Nanobody variants against a bacterial Fic family protein

The target is a bacterial Fic family protein, represented by this sequence: NPSVQKLLDVLGDEELSTAQIMERLDLSHRPTFRKNYLNPALAQGVIEMTIPDKPNSRNQKYRRKQLDR

The starting binder is this nanobody, with both chains numbered sequentially: EVQLVESGGGLVQPGGSLRLSCAASGRTSDISAMAWYRQAPGKGRELVAGIEYDGYTYYADSVKGRFTISRDNAKNTLYLQMNSLRPEDTAVYYCVAKEHTEFPDGFDFGGGKGYWGQGTLVTVSS

Every structure and binding effect described here is computed, and none is measured.

The first candidate carries P104Y, in CDR3, where the proline rests against target L42. In the prediction, P104Y appears to compromise binding. The variant has no reliable pose, so we can only infer that a compact, rigid ring suits this loop better. The starting design remains the reference, meaning the best design so far.

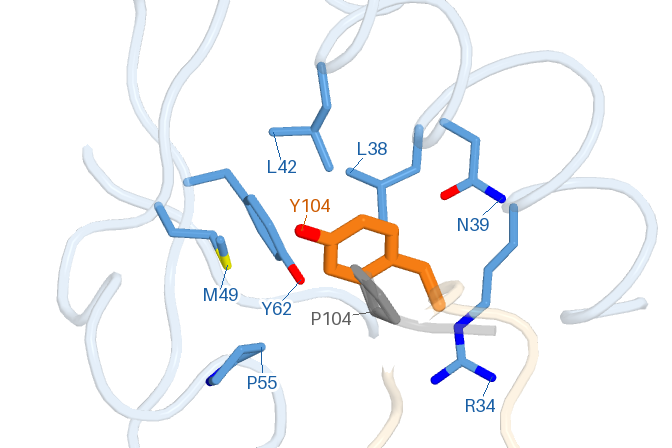
P104Y is shown near target N39, L42 and P55, with the old side chain gray, the new one orange and target residues blue. Only one of the repeated predictions is pictured each time, with dashes for its possible hydrogen bonds; a bond that most other predictions lack is treated as absent in the text.

Next is D54Y, in CDR2, where the aspartate forms a salt bridge with target R30. As modeled, the mutation appears to impair binding. No dependable complex emerges, plausibly because a neutral ring cannot replace the charge pair. D54 stays.

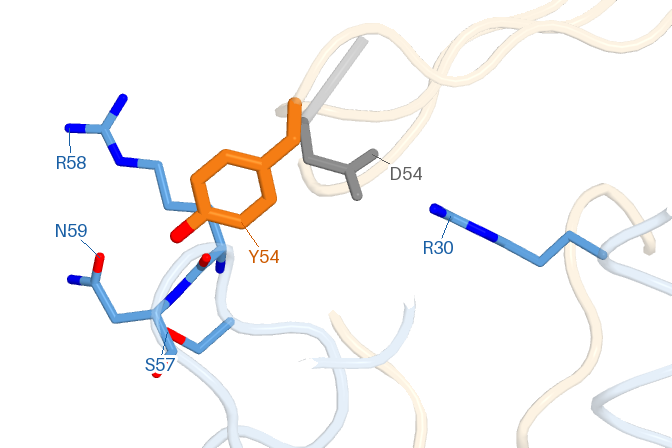
D54Y is laid onto the reference pose near target R30, S57 and R58.

Y56F removes the hydroxyl from a CDR2 tyrosine that hydrogen-bonds to the backbone of target R30 and lies against R30 and P31. Bearing Y56F, the binder is predicted to bind less strongly, so Y56 stays. The pose is uncertain, but since the ring survives, the missing hydrogen bond is the likely cause.

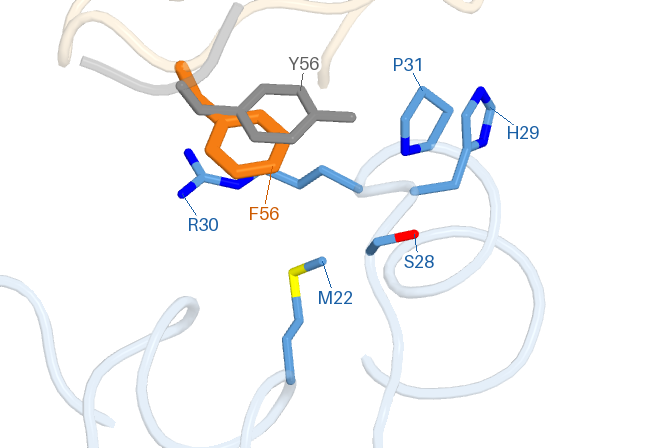
Y56F is shown with target H29, R30 and P31.

D105S changes a CDR3 aspartate that only grazes target R34. For D105S, the model expects binding to hold about level. The serine just brushes target R34 and N56, suggesting that this position contributes little. The reference is unchanged.

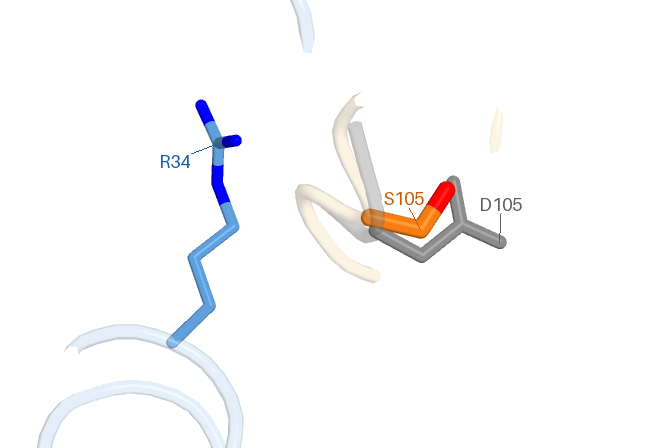
D105S is shown beside target R34.

D54W puts tryptophan in place of the aspartate paired with target R30. If this mutation is made, the binder is expected to bind worse. It cannot be placed with confidence, and lost charge is again a reasonable explanation, perhaps compounded by bulk. The reference keeps D54.

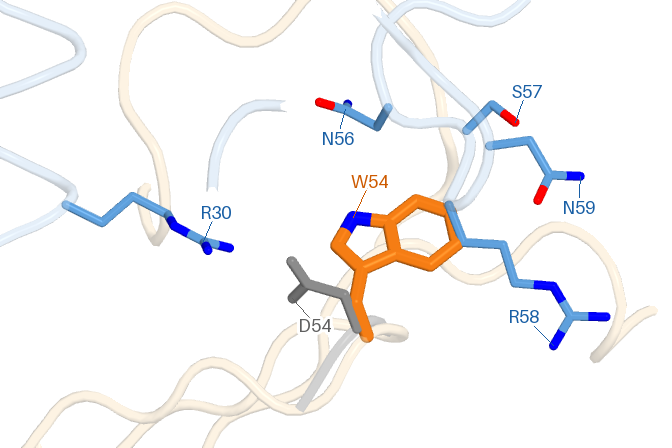
D54W is laid onto the reference pose near target R30, N56 and R58.

Y56Q offers a flexible amide where tyrosine meets target R30 and P31. In terms of predicted binding, the variant is impaired, and it is set aside. There is no trustworthy pose to inspect. Glutamine can form hydrogen bonds, but probably lacks the reach and flat packing surface of tyrosine.

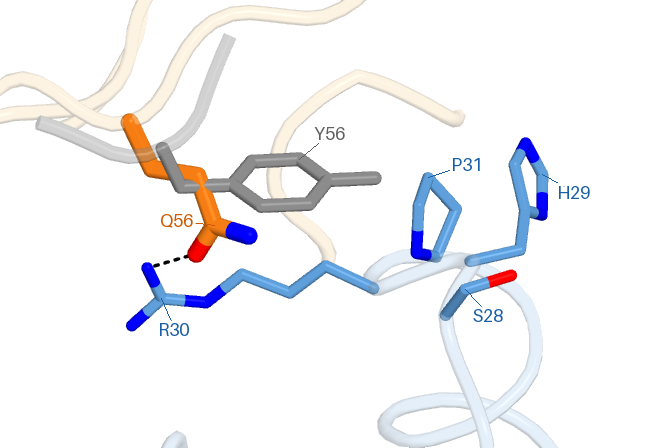
Y56Q is shown with target S28, H29, R30 and P31.

D54E keeps the charge that pairs with target R30 and lengthens the side chain by one carbon. By the calculation, D54E appears to weaken binding, and D54 is retained. The pose is again unresolved. Charge alone seems insufficient, since the carboxylate may also need to sit at the right distance from the backbone.

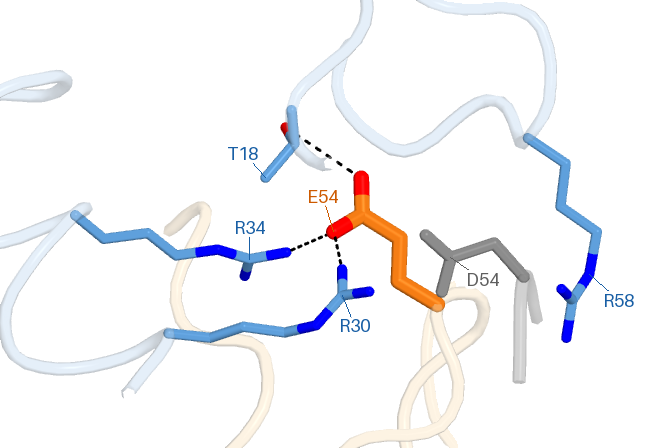
D54E is shown with target T18, R30, R34 and R58.

Y53D replaces a CDR2 tyrosine that leans on target R58. When modeled, it appears to impair binding, so Y53 stays. No convincing pose results. An acid might seem a natural partner for arginine, but this arginine may be better served by a broad ring to lie against.

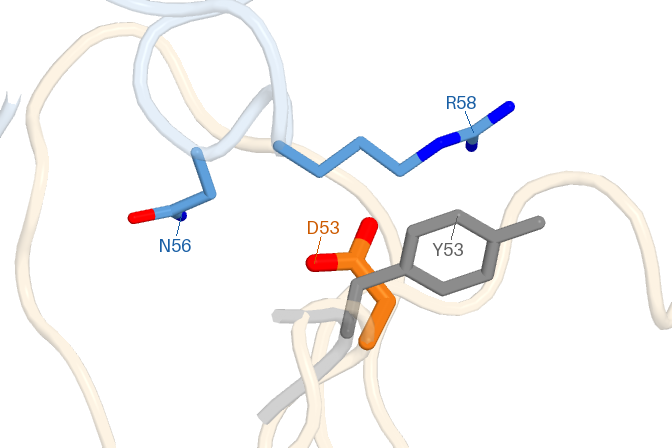
Y53D is shown with target N56 and R58.

F103Q puts a polar amide in place of a CDR3 phenylalanine that contacts target N39 and L42. With F103Q, the binder is predicted to bind more strongly, and this candidate becomes the reference. Q103 lies against target P55. Elsewhere, the backbone of binder S29 gains a hydrogen bond to target R58, binder S32 gains one to the backbone of target N56, and binder P104 meets N56 too, while binder Y56 leaves target P31. Removing the ring may let the binder settle more closely against the target loop spanning P55 to R58.

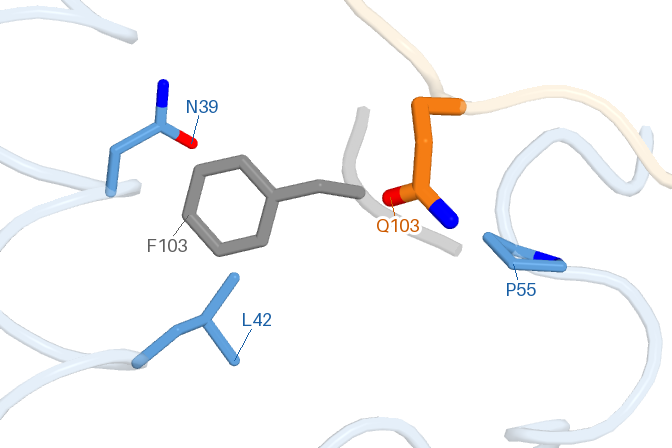
F103Q is shown with target N39, L42 and P55.

Y58E changes a CDR2 tyrosine that touches target P31 in the starting design but has no steady contact in the current reference. Here the model expects binding to rise, and Y58E is carried forward. E58 rests against target P31. Its negative charge may also suit a region bearing target R30 and R34, although it forms no modeled salt bridge.

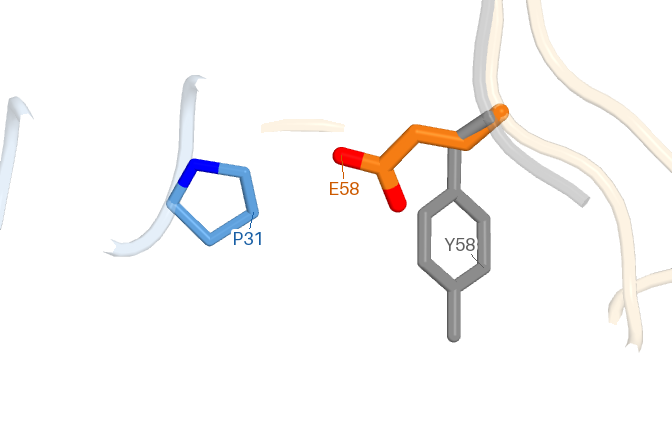
Y58E is shown beside target P31.

Y56W enlarges the ring that lies against target R30, replacing the tyrosine bonded to that residue's backbone. If Y56W is made, the binder is expected to bind worse, so the reference stands. W56 bonds to the backbone of target S28 instead and touches H29, R30 and P31, while binder E58 loses its contact with target P31. The broader packing apparently does not repay the interactions it displaces.

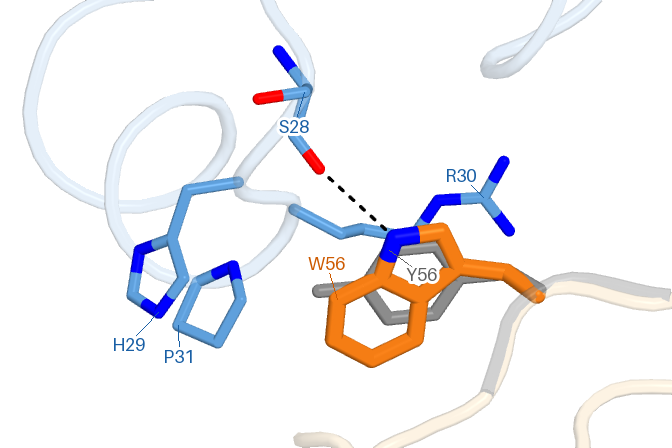
Y56W is shown with target S28, H29, R30 and P31.

S32P alters a CDR1 serine that touches target N56 and hydrogen-bonds to its backbone. As for binding, the variant is computed to be impaired, and S32 stays. Proline keeps the packing but cannot donate the bond, and the backbones of binder T28 and I31 lose their bonds to target R58. Binder D30 gains bonds to target S57 and the R58 backbone, and binder E52 gains packing against target R30, but this rearrangement seems a poor trade.

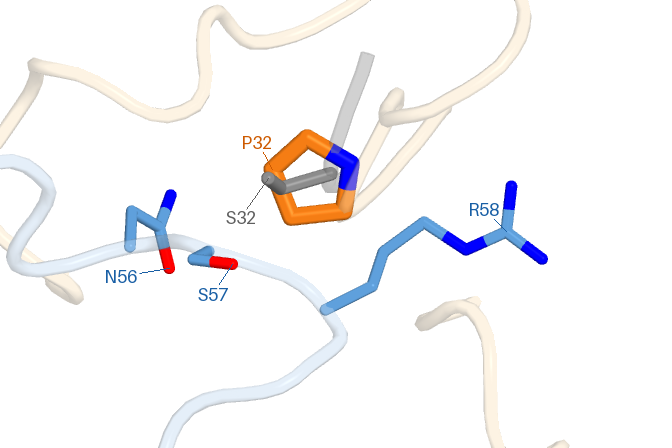
S32P is shown with target N56, S57 and R58.

Y56D substitutes a short acid for the tyrosine that holds target R30 through packing and a bond to its backbone. In the prediction, Y56D appears to compromise binding severely, and it is dropped. No reliable pose remains. Aspartate probably can neither reach that backbone nor replace the ring's surface, however well its charge matches arginine.

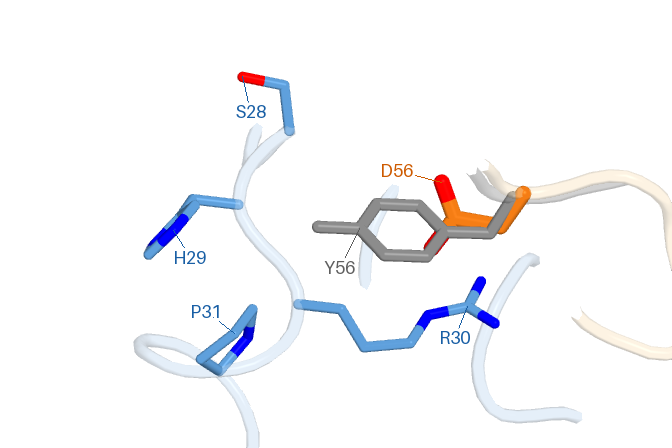
Y56D is laid onto the reference pose near target H29, R30 and P31.

H100A trims a CDR3 histidine that touches target K54 and S57 and shares a backbone-to-backbone hydrogen bond with target N56. As modeled, it appears to leave binding essentially unaffected. Alanine keeps all these contacts, while binder S32 and Y53 gain hydrogen bonds to target N56 and R58, respectively. The backbone therefore seems to matter more here than the ring. The reference retains H100.

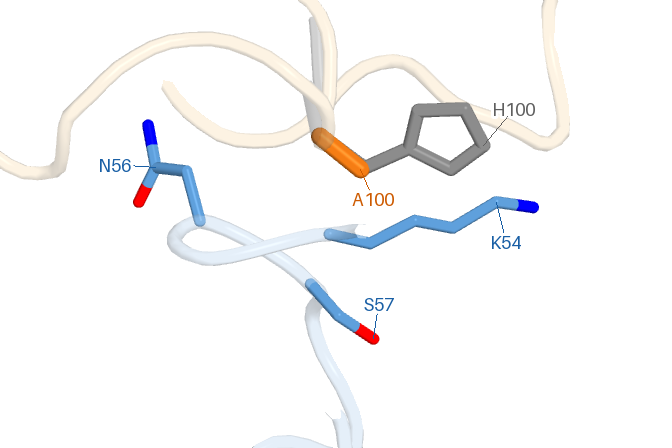
H100A is shown with target K54, N56 and S57.

E102S shortens a CDR3 glutamate whose backbone hydrogen-bonds to the backbone of target N56. Bearing E102S, the binder is predicted to bind more strongly, making this the new reference. Serine keeps that bond and adds one from its side chain to target N56, although binder Q103 loses contact with target P55. A hydroxyl close to the backbone seems well placed for this partner, and removing the charge may also help.

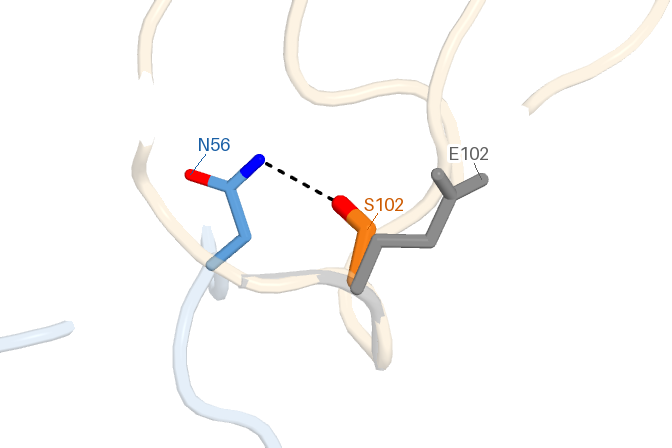
E102S is shown beside target N56.

D54S puts a small, neutral side chain in place of the aspartate bridged to target R30. For D54S, the model expects binding to fall sharply, and D54 stays. The variant has no dependable pose. Serine adds no bulk, so the lost salt bridge is the likeliest cause. Together with tyrosine, tryptophan and glutamate, it suggests that both charge and length matter here.

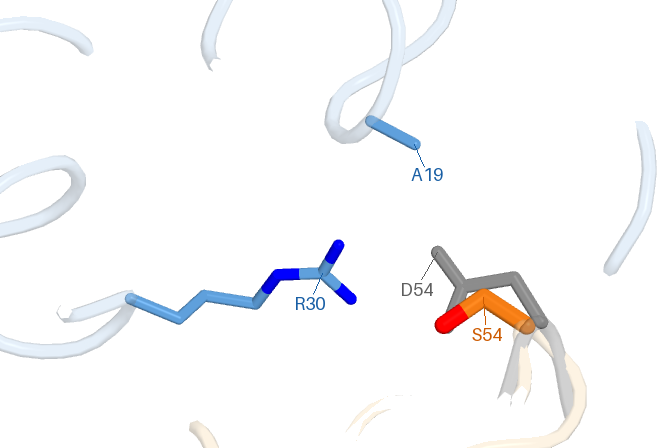
D54S is laid onto the reference pose near target A19 and R30.

P104T replaces a proline that now rests on target P55 and hydrogen-bonds through its backbone to target R34. With this mutation, the binder is expected to bind worse, so P104 is kept. T104 trades those contacts for a backbone bond to target N56. Binder S102 exchanges its earlier bonds to that asparagine for a different one from its backbone, while binder D105 gains packing against target R34 and a bond to N39. As with P104Y, the inference is that proline holds CDR3 in a useful shape.

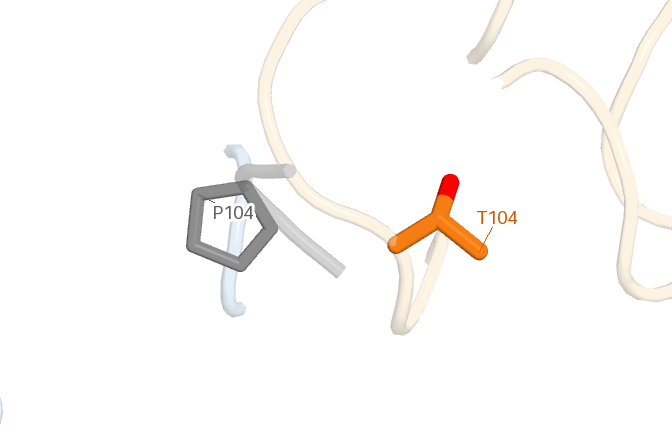
P104T is shown with the old binder laid onto the new pose and no target residue close enough to draw.

The best design overall combines F103Q, Y58E and E102S. It is predicted to bind far better than the starting design, with moderate confidence in the modeled interface. Its sequence is: EVQLVESGGGLVQPGGSLRLSCAASGRTSDISAMAWYRQAPGKGRELVAGIEYDGYTEYADSVKGRFTISRDNAKNTLYLQMNSLRPEDTAVYYCVAKEHTSQPDGFDFGGGKGYWGQGTLVTVSS

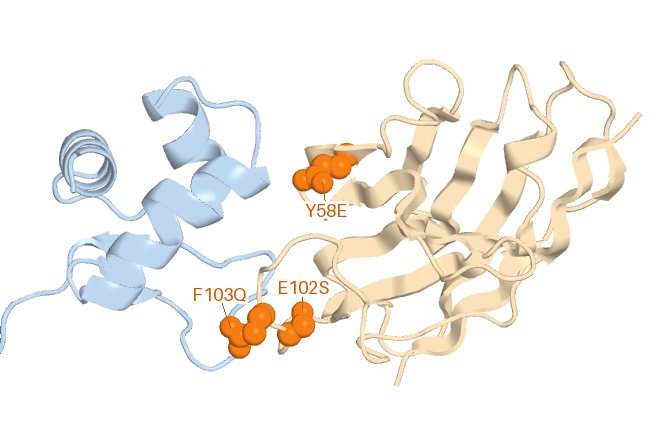
The whole final complex is shown with the target pale blue, the binder pale orange and the side chains that differ from the start as orange spheres.

The predictions favor a binder that engages two regions of this target. Around the helical target residues R30, P31 and R34, they favor well-placed acids and a tyrosine. Binder E52, which is not varied here, forms salt bridges with both arginines. Binder D54 pairs with target R30, binder Y56 supplies a ring and hydroxyl for the same residue, and binder E58 lies against target P31.

Along the target loop from K54 to R58, the predictions favor backbone hydrogen bonds and small polar side chains. The backbones of binder T28, S29 and I31 hold target R58, with the ring of binder Y53 alongside. Binder S32, S102 and the H100 backbone engage target N56. In CDR3, glutamine is preferred to phenylalanine at 103, and proline at 104 links the two target regions, while positions 100 and 105 tolerate the smaller side chains tried.

The predictions argue against changing the charge or length of binder D54, giving up the ring or hydroxyl of Y56, exchanging Y53 for aspartate, introducing proline at 32 or removing it at 104. On this positively charged surface, they favor an acid only where its shape and reach also fit.